A helical minibinder against a Leuconostoc NifU-like protein

The starting design is a 75-residue minibinder with three helices, and it has no reliably predicted way of sitting on its target, a NifU-like protein from Leuconostoc. Nothing here has been measured: the structures and the outcomes alike are computed.

Target sequence: MTLHNLDQIYRQAVLDYAQHPHHKAPVTKADSCQIEQYNPTCGDIIRLALTVEHQTIVACHFDGEGCAISTASASIMMDLIIAQSLVTTKEQIKLFSRMVTGDDGDYKMLGDAQMLAGVTQFPARVKCATLPWHALSLLIQQIEEE

Starting binder sequence: PSDEEMAKELARMAKELAKEADKGDTDALVIHMKYFLMVRRAREKGGGKLSKEDLEMIYLIMKKSFEEYLRKKNQ

A model of the two together, with the target as the first chain:
Amino acid sequence: MTLHNLDQIYRQAVLDYAQHPHHKAPVTKADSCQIEQYNPTCGDIIRLALTVEHQTIVACHFDGEGCAISTASASIMMDLIIAQSLVTTKEQIKLFSRMVTGDDGDYKMLGDAQMLAGVTQFPARVKCATLPWHALSLLIQQIEEE
Amino acid sequence: PSDEEMAKELARMAKELAKEADKGDTDALVIHMKYFLMVRRAREKGGGKLSKEDLEMIYLIMKKSFEEYLRKKNQ
């Protein structure tokens, strides 16, 4: 990725996702596959809902009370995982965790979520960025146990 | 500006953005995150060191971003 390409991505980037989140909609009792997670550090709450058919995420949405980073992270995550298999999604969750902890690696399969790598410079914001991905990991585990 | 002057100005802008980001300024946070990624990418390309070409490009991009940030903040 060139420096010009990175600059272009950031112009459309994290603030747009925070201000105009994709896939944000109420999570209600009608959503049979759902989870709620809380970040005690910043007070953020996220609720996720998935619809899974034949091990593929065919629909997803989230709601909650979150800062701009957690909201952007959730929106980017939902854009990434829609129409993906649960196997691929679990790989993406592992890669995201490695990326935001500063590990070296190839993060191309994270798509736009690569924009969040710079959060490593702000340790208090790492938990904001990871909250949606942690919730997703737990929800997939719940679905696979049922 | 010289390489030394560009590096000093980049450090000043990054320090100011980080300070505002720690106070909760999301615009500053996003610009600083972009800066971090540009520097990391350029250093990976150059074996741990910034080329003059990459330093100048990062400087120009960050100067424009920082001036725009200040303009919005003063509205």

Each mutant is made from, and compared with, the current lead, meaning the best design so far. Edits are always in the binder, and target residues are identified as such.

Mutant 1. Q: How does the D27E mutant bind the target compared with the starting design? A: It is predicted to bind about as well. The edit lengthens an acidic side chain on helix 2 by one carbon, but E27 finds no lasting partner on the target. The starting design remains the current lead.

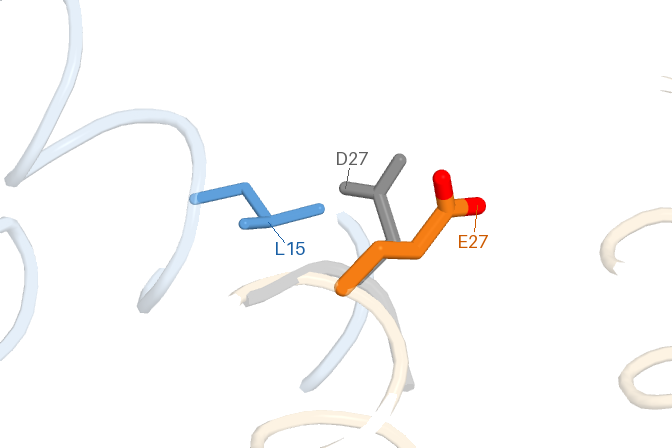
D27E beside target L15, with the old side chain in gray, the new one in orange and the target in blue. Only one of the repeated predictions is pictured each time, with dashes for its possible hydrogen bonds; the text follows the consensus of the predictions, so the two can differ.

Mutant 2. Q: Is T26I + D27E + L37V + M57T a gain, a loss or neutral for binding? A: A predicted gain. The binder now settles into a defined position. On helix 2, I26 rests against target A68 and V37 against target L6, while T57 on helix 3 meets target L3. E27 still has no regular partner. Covering these nonpolar target side chains plausibly helps, though no single edit can be credited. All four edits pass into the new lead.

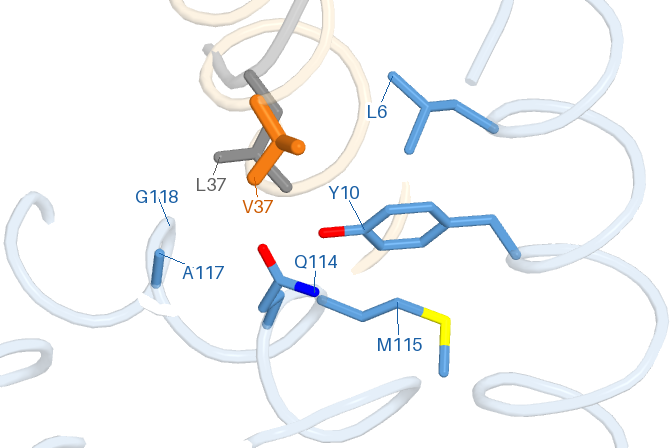
L37V with target L6, Y10, Q114 and M115.

Mutant 3. Q: Does E44D help or harm binding? A: Neither, really, as modelled. Position 44 on helix 2 makes no consistent contact with the target as either glutamate or aspartate, so shortening it seems to matter little in this pose. The edit is not kept.

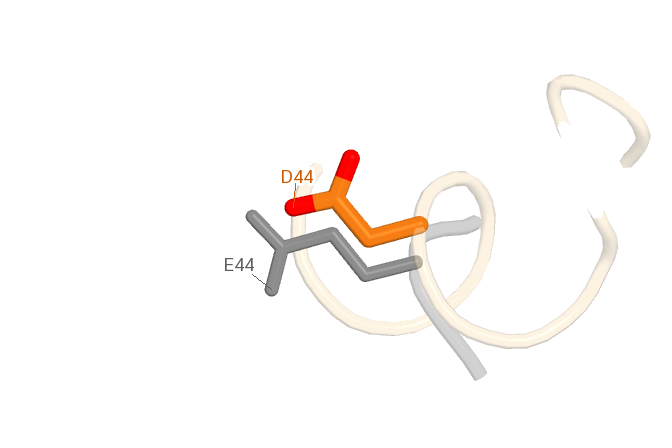
E44D on the binder, with no target residue close enough to draw.

Mutant 4. Q: Would V37L + R40A bind more weakly than the current lead, or more strongly? A: Much more strongly, by the prediction. Both edits lie on helix 2, and the pose shifts. Where V37 touched target L6, the restored leucine lies against target Y10, D112 and M115. R40 only grazed target D103, Y107 and A117, whereas A40 fits against target Q114. Elsewhere, D22 gains contact with target F122, H32 with target G118, and E27 forms a salt bridge with target R11. In exchange, A21 loses its packing against target F122, H32 against target Q121, and M33 against target L116. Removing the long arginine may let the helix reseat while leucine fills more nonpolar space, but the two effects cannot be separated. This mutant becomes the current lead.

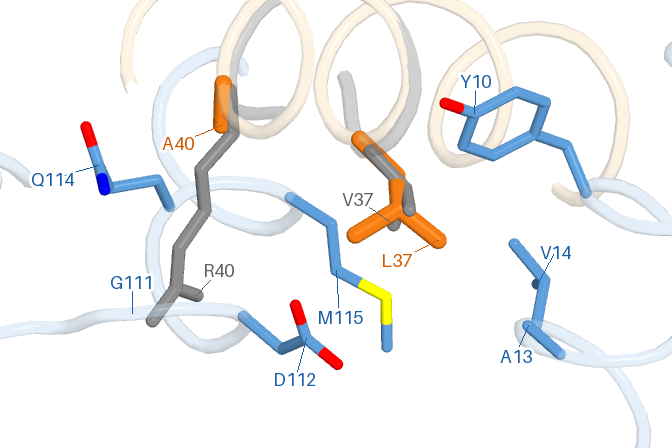
V37L + R40A with target Y10, D112, Q114 and M115.

Mutant 5. Q: Is it fair to call D22Y + H32L + M38V + I61N a better binder than the current lead? A: No, it is expected to bind far worse, and it has no dependable pose. In the lead, D22 on helix 1 touches target F122. On helix 2, H32 lies against target G118 and F122 and hydrogen-bonds to target Q121, while M38 meets target Y10. I61 on helix 3 covers target L3, L6 and D7. Leucine cannot make histidine's side-chain hydrogen bond, and polar asparagine is a poor match for two leucines, but any of the four edits could contribute. None is kept.

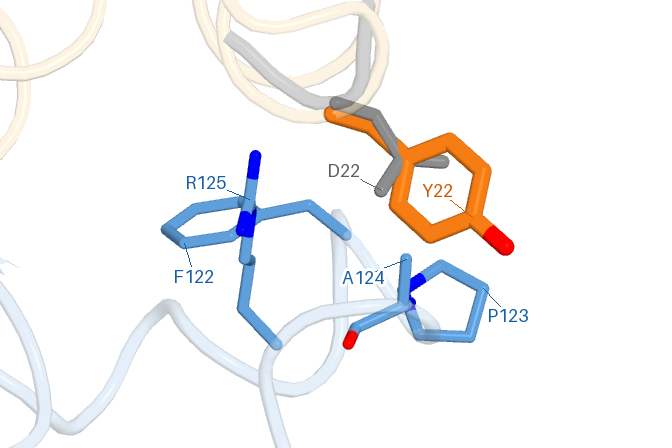
D22Y with target F122, P123, A124 and R125.

Mutant 6. Q: How does D22E + T57M bind compared with the current lead? A: Far more weakly, in the prediction, with no settled placement. Both edits lengthen a side chain already touching the target: D22 at target F122 and T57 at target L3. The longer residues may crowd those sites, although the share of each is unknown. The lead stands.

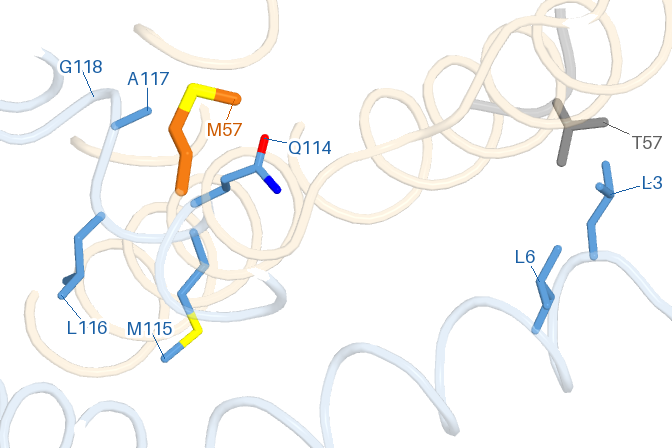
T57M with target residues including L3, L6 and M115.

Mutant 7. Q: Does L29F + L37K count as a gain, a loss or neutral? A: A large predicted loss, and the pose becomes uncertain. In the lead, these helix 2 leucines cover mostly nonpolar surface, L29 on target I69 and F122, and L37 on target Y10, D112 and M115. Phenylalanine may be too bulky for the first site, and burying lysine's charge in the second could be costly even near an aspartate. Both edits are dropped.

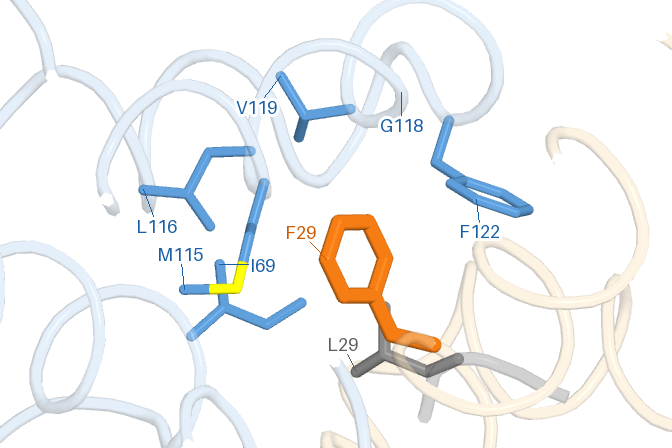
L29F with target I69, M115, L116 and F122.

Mutant 8. Q: Plainly, does A21D + F36H help or harm? A: It harms predicted binding greatly, leaving no clear docking position. A21 on helix 1 only brushes target R125, while F36 on helix 2 lies across target M115, A117 and G118. Histidine offers that patch a smaller, more polar ring, and any attraction between the new aspartate and target R125 does not rescue the pair. The lead is unchanged.

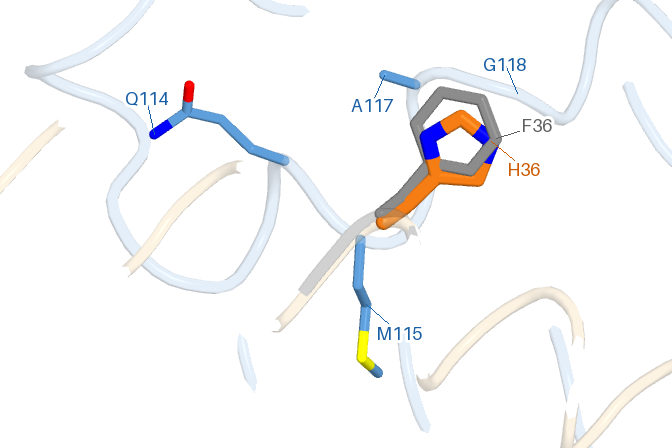
F36H with target Q114, M115, A117 and G118.

Mutant 9. Q: Would E44D, made in the current lead, bind more weakly or more strongly? A: More strongly, as computed. E44 has no persistent target contact, but D44 nestles against target K108, hydrogen-bonds to it through the binder's backbone, and also hydrogen-bonds to target Q114. The same edit was neutral in mutant 3, so the shift of pose in mutant 4 probably brought this end of helix 2 to where the shorter side chain fits. E44D is carried forward in the new lead.

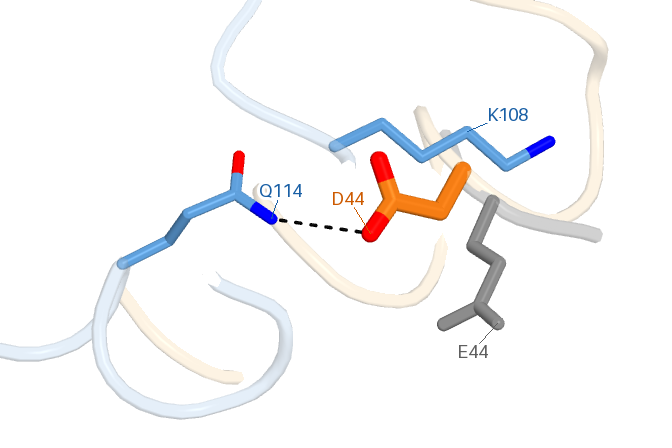
E44D with target K108 and Q114.

Mutant 10. Q: Does the claim that F36L binds better than the current lead hold? A: No, its modelled binding is far worse, and the binder loses its defined position. This lone edit replaces the ring that covers target M115, A117 and G118. Leucine is also hydrophobic, so shape seems to matter: a broad, flat ring suits the shallow surface left by alanine and glycine. F36 stays.

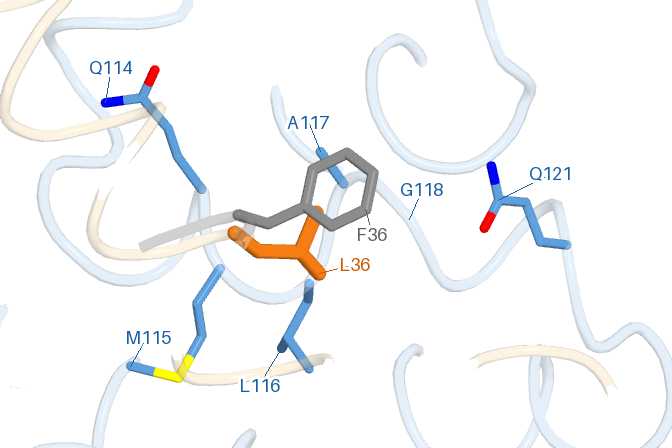
F36L with target M115, A117, G118 and Q121.

Mutant 11. Q: How does K15Q + G24E + L29R + D44E compare with the current lead in binding? A: It is predicted to bind far more weakly, without a reliable pose. K15 on helix 1 and G24 in the following loop only skim target Q121 and R125, respectively. L29R brings a charge to the nonpolar pair of target I69 and F122, and D44E undoes the edit that engaged target K108 and Q114. Those two are the likelier causes, though this mutant isolates neither. All four are set aside.

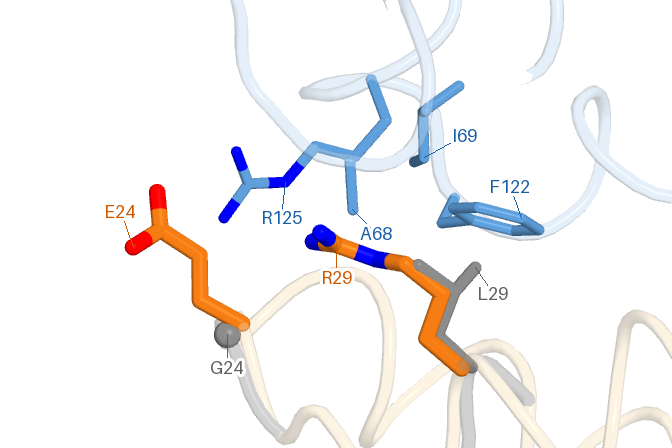
L29R + G24E with target A68, I69, F122 and R125.

Mutant 12. Q: Gain, loss or neutral: which describes E16Y + E27D? A: A large loss in computed binding, with no trustworthy placement. E16 on helix 1 has no regular target partner, whereas E27 forms the salt bridge with target R11. Aspartate keeps the charge but may fall short of the arginine. An effect of the new tyrosine cannot be excluded, and neither edit is kept.

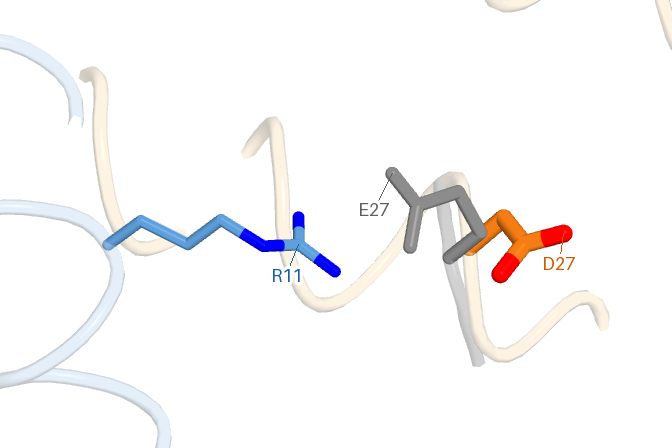
E27D with target R11.

Mutant 13. Q: Is K23Q a help or a harm to binding? A: A severe harm, according to the prediction. K23 on helix 1 makes only glancing contact with target R125, and Q23 makes none that lasts. The edit removes a positive charge, but the contacts do not explain so large an effect. The lead keeps K23.

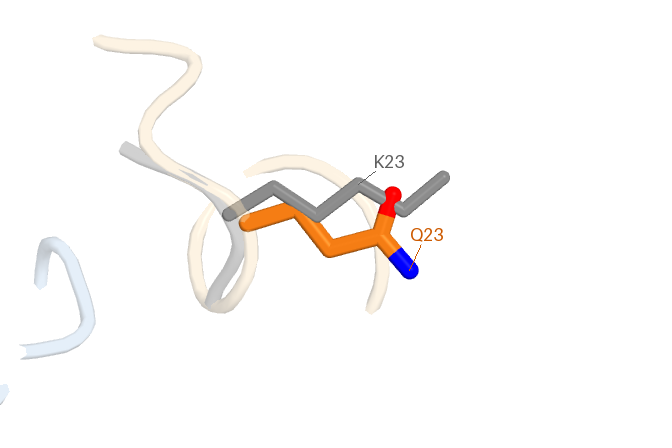
K23Q on the binder, with no target residue near enough to show.

Mutant 14. Q: Would M33Y + T57F bind more weakly or more strongly than the current lead? A: Far more weakly is the expectation, and no firm pose emerges. M33 on helix 2 fits against target V14 and M115, and T57 against target L3. Swapping a flexible methionine and a small threonine for rigid rings may overfill either site. The lead does not change.

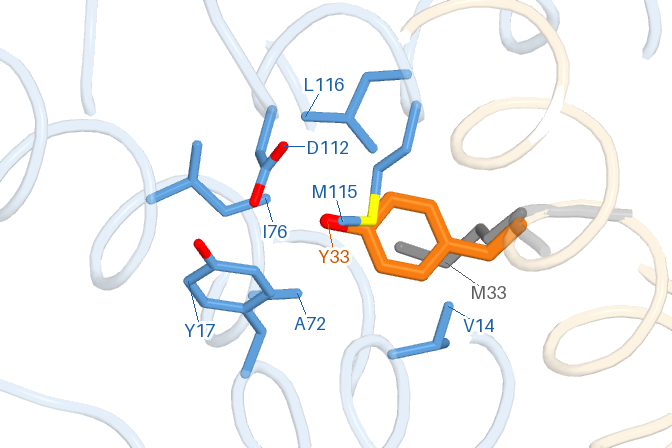
M33Y with target V14, Y17, M115 and L116.

Mutant 15. Q: Would you agree that K23F + L60E is a better binder than the current lead? A: No, it is modelled as far worse, with its position unresolved. L60 on helix 3 rests on target L3, a hydrophobic contact that charged glutamate is ill suited to make. However, K23, at the fringe near target R125, was sensitive by itself in mutant 13, so L60E cannot take all the blame. Both edits are discarded.

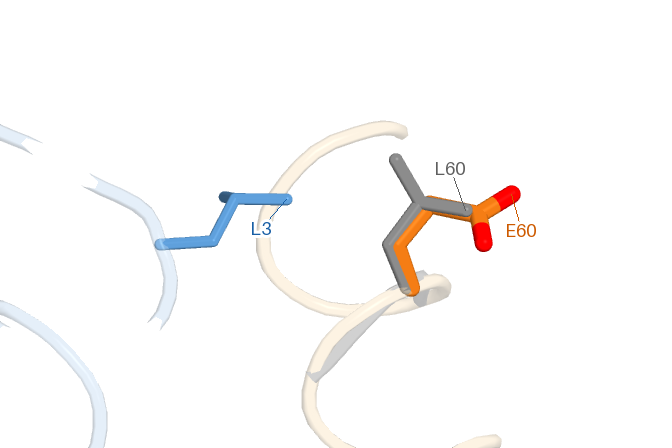
L60E with target L3.

Mutant 16. Q: How well does D22L + L29W bind next to the current lead? A: Far less tightly, as predicted, and without a definite pose. In this lead, D22 touches target F122 and A124 and hydrogen-bonds to the backbone of the latter, which leucine's side chain cannot do. Tryptophan is much larger than the L29 that fits against target I69 and F122. A lost bond, crowding or both could be responsible, and the lead stays.

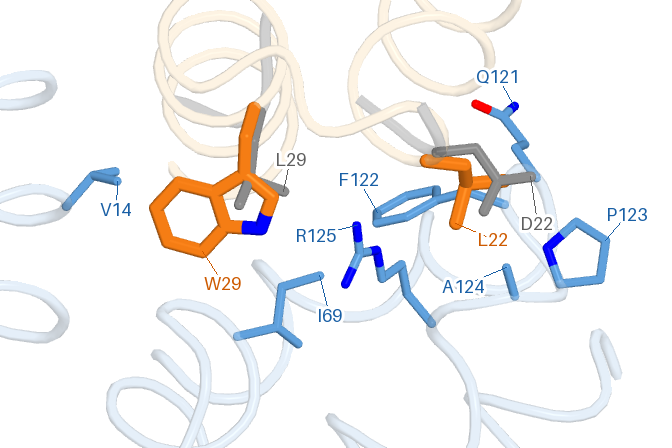
D22L + L29W with target I69, F122, A124 and R125.

Mutant 17. Q: Should L37F be labelled a gain, a loss or neutral? A: A large predicted loss, with no secure seat on the target. Phenylalanine keeps position 37 hydrophobic, but its ring probably does not fit where leucine meets target Y10, D112 and M115. With the valine and lysine mutants, this suggests a site suited to a medium-sized aliphatic side chain. L37 is retained.

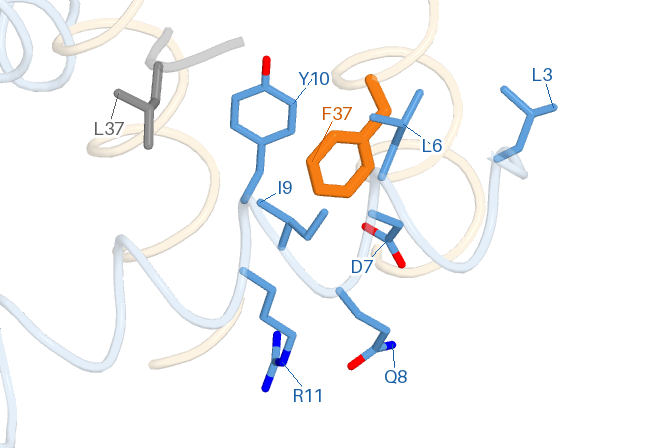
L37F with target L6, D7, Y10 and R11.

Mutant 18. Q: Does H32Y help or harm the binder's hold on the target? A: It is predicted to harm it badly, and the pose is no longer well defined. H32 sits against target G118 and F122 while hydrogen-bonding to target Q121. Tyrosine is longer and places its polar group farther out, so it probably cannot do both jobs. The edit is not kept.

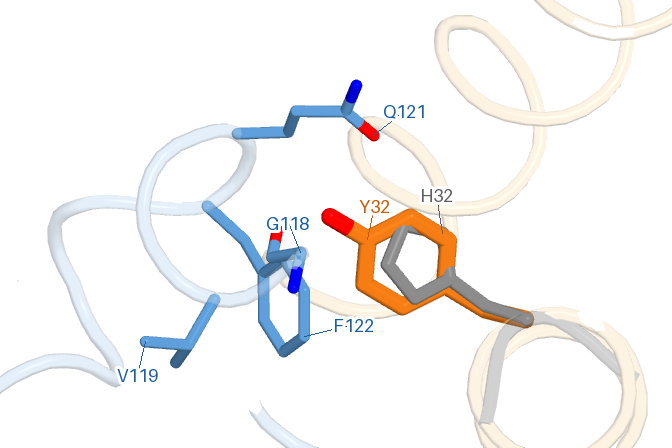
H32Y with target G118, V119, Q121 and F122.

The best design overall is mutant 9, which is predicted to bind far better than the start and differs from it by T26I + D27E + R40A + E44D + M57T.

Its sequence: PSDEEMAKELARMAKELAKEADKGDIEALVIHMKYFLMVARARDKGGGKLSKEDLETIYLIMKKSFEEYLRKKNQ

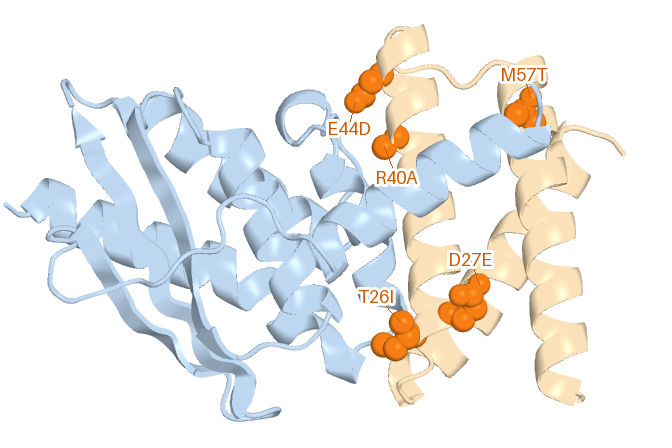
The whole final complex, with the target in pale blue, the binder in pale orange and side chains that differ from the start as orange spheres.

The predictions favor an interface carried by helix 2, with closely fitted nonpolar side chains. Single edits give the clearest support for leucine at 37 against target Y10, D112 and M115, phenylalanine at 36 over target M115, A117 and G118, and the more polar histidine at 32 beside target Q121 and F122. Around them, L29 covers target I69 and F122, V30 and M33 share target V14, M38 meets target Y10, and a small A40 sits against target Q114.

They also favor polar partners of suitable reach along that helix: E27 for target R11, K34 for target D7, R41 for target D112, and the short D44 for target K108 and Q114. On one flank, helix 1 sets A18 and D22 against the target stretch from Q121 to A124. On the other, helix 3 gathers T57, L60 and I61 around target L3.

The predictions argue against resizing positions 32, 36 and 37, and against replacing K23, although its role is unexplained. With less certainty, because the edits came in groups, they disfavor charges at 29, 37 and 60, bulky rings at 29, 33 and 57, a long arginine at 40, and giving up the aspartate at 22.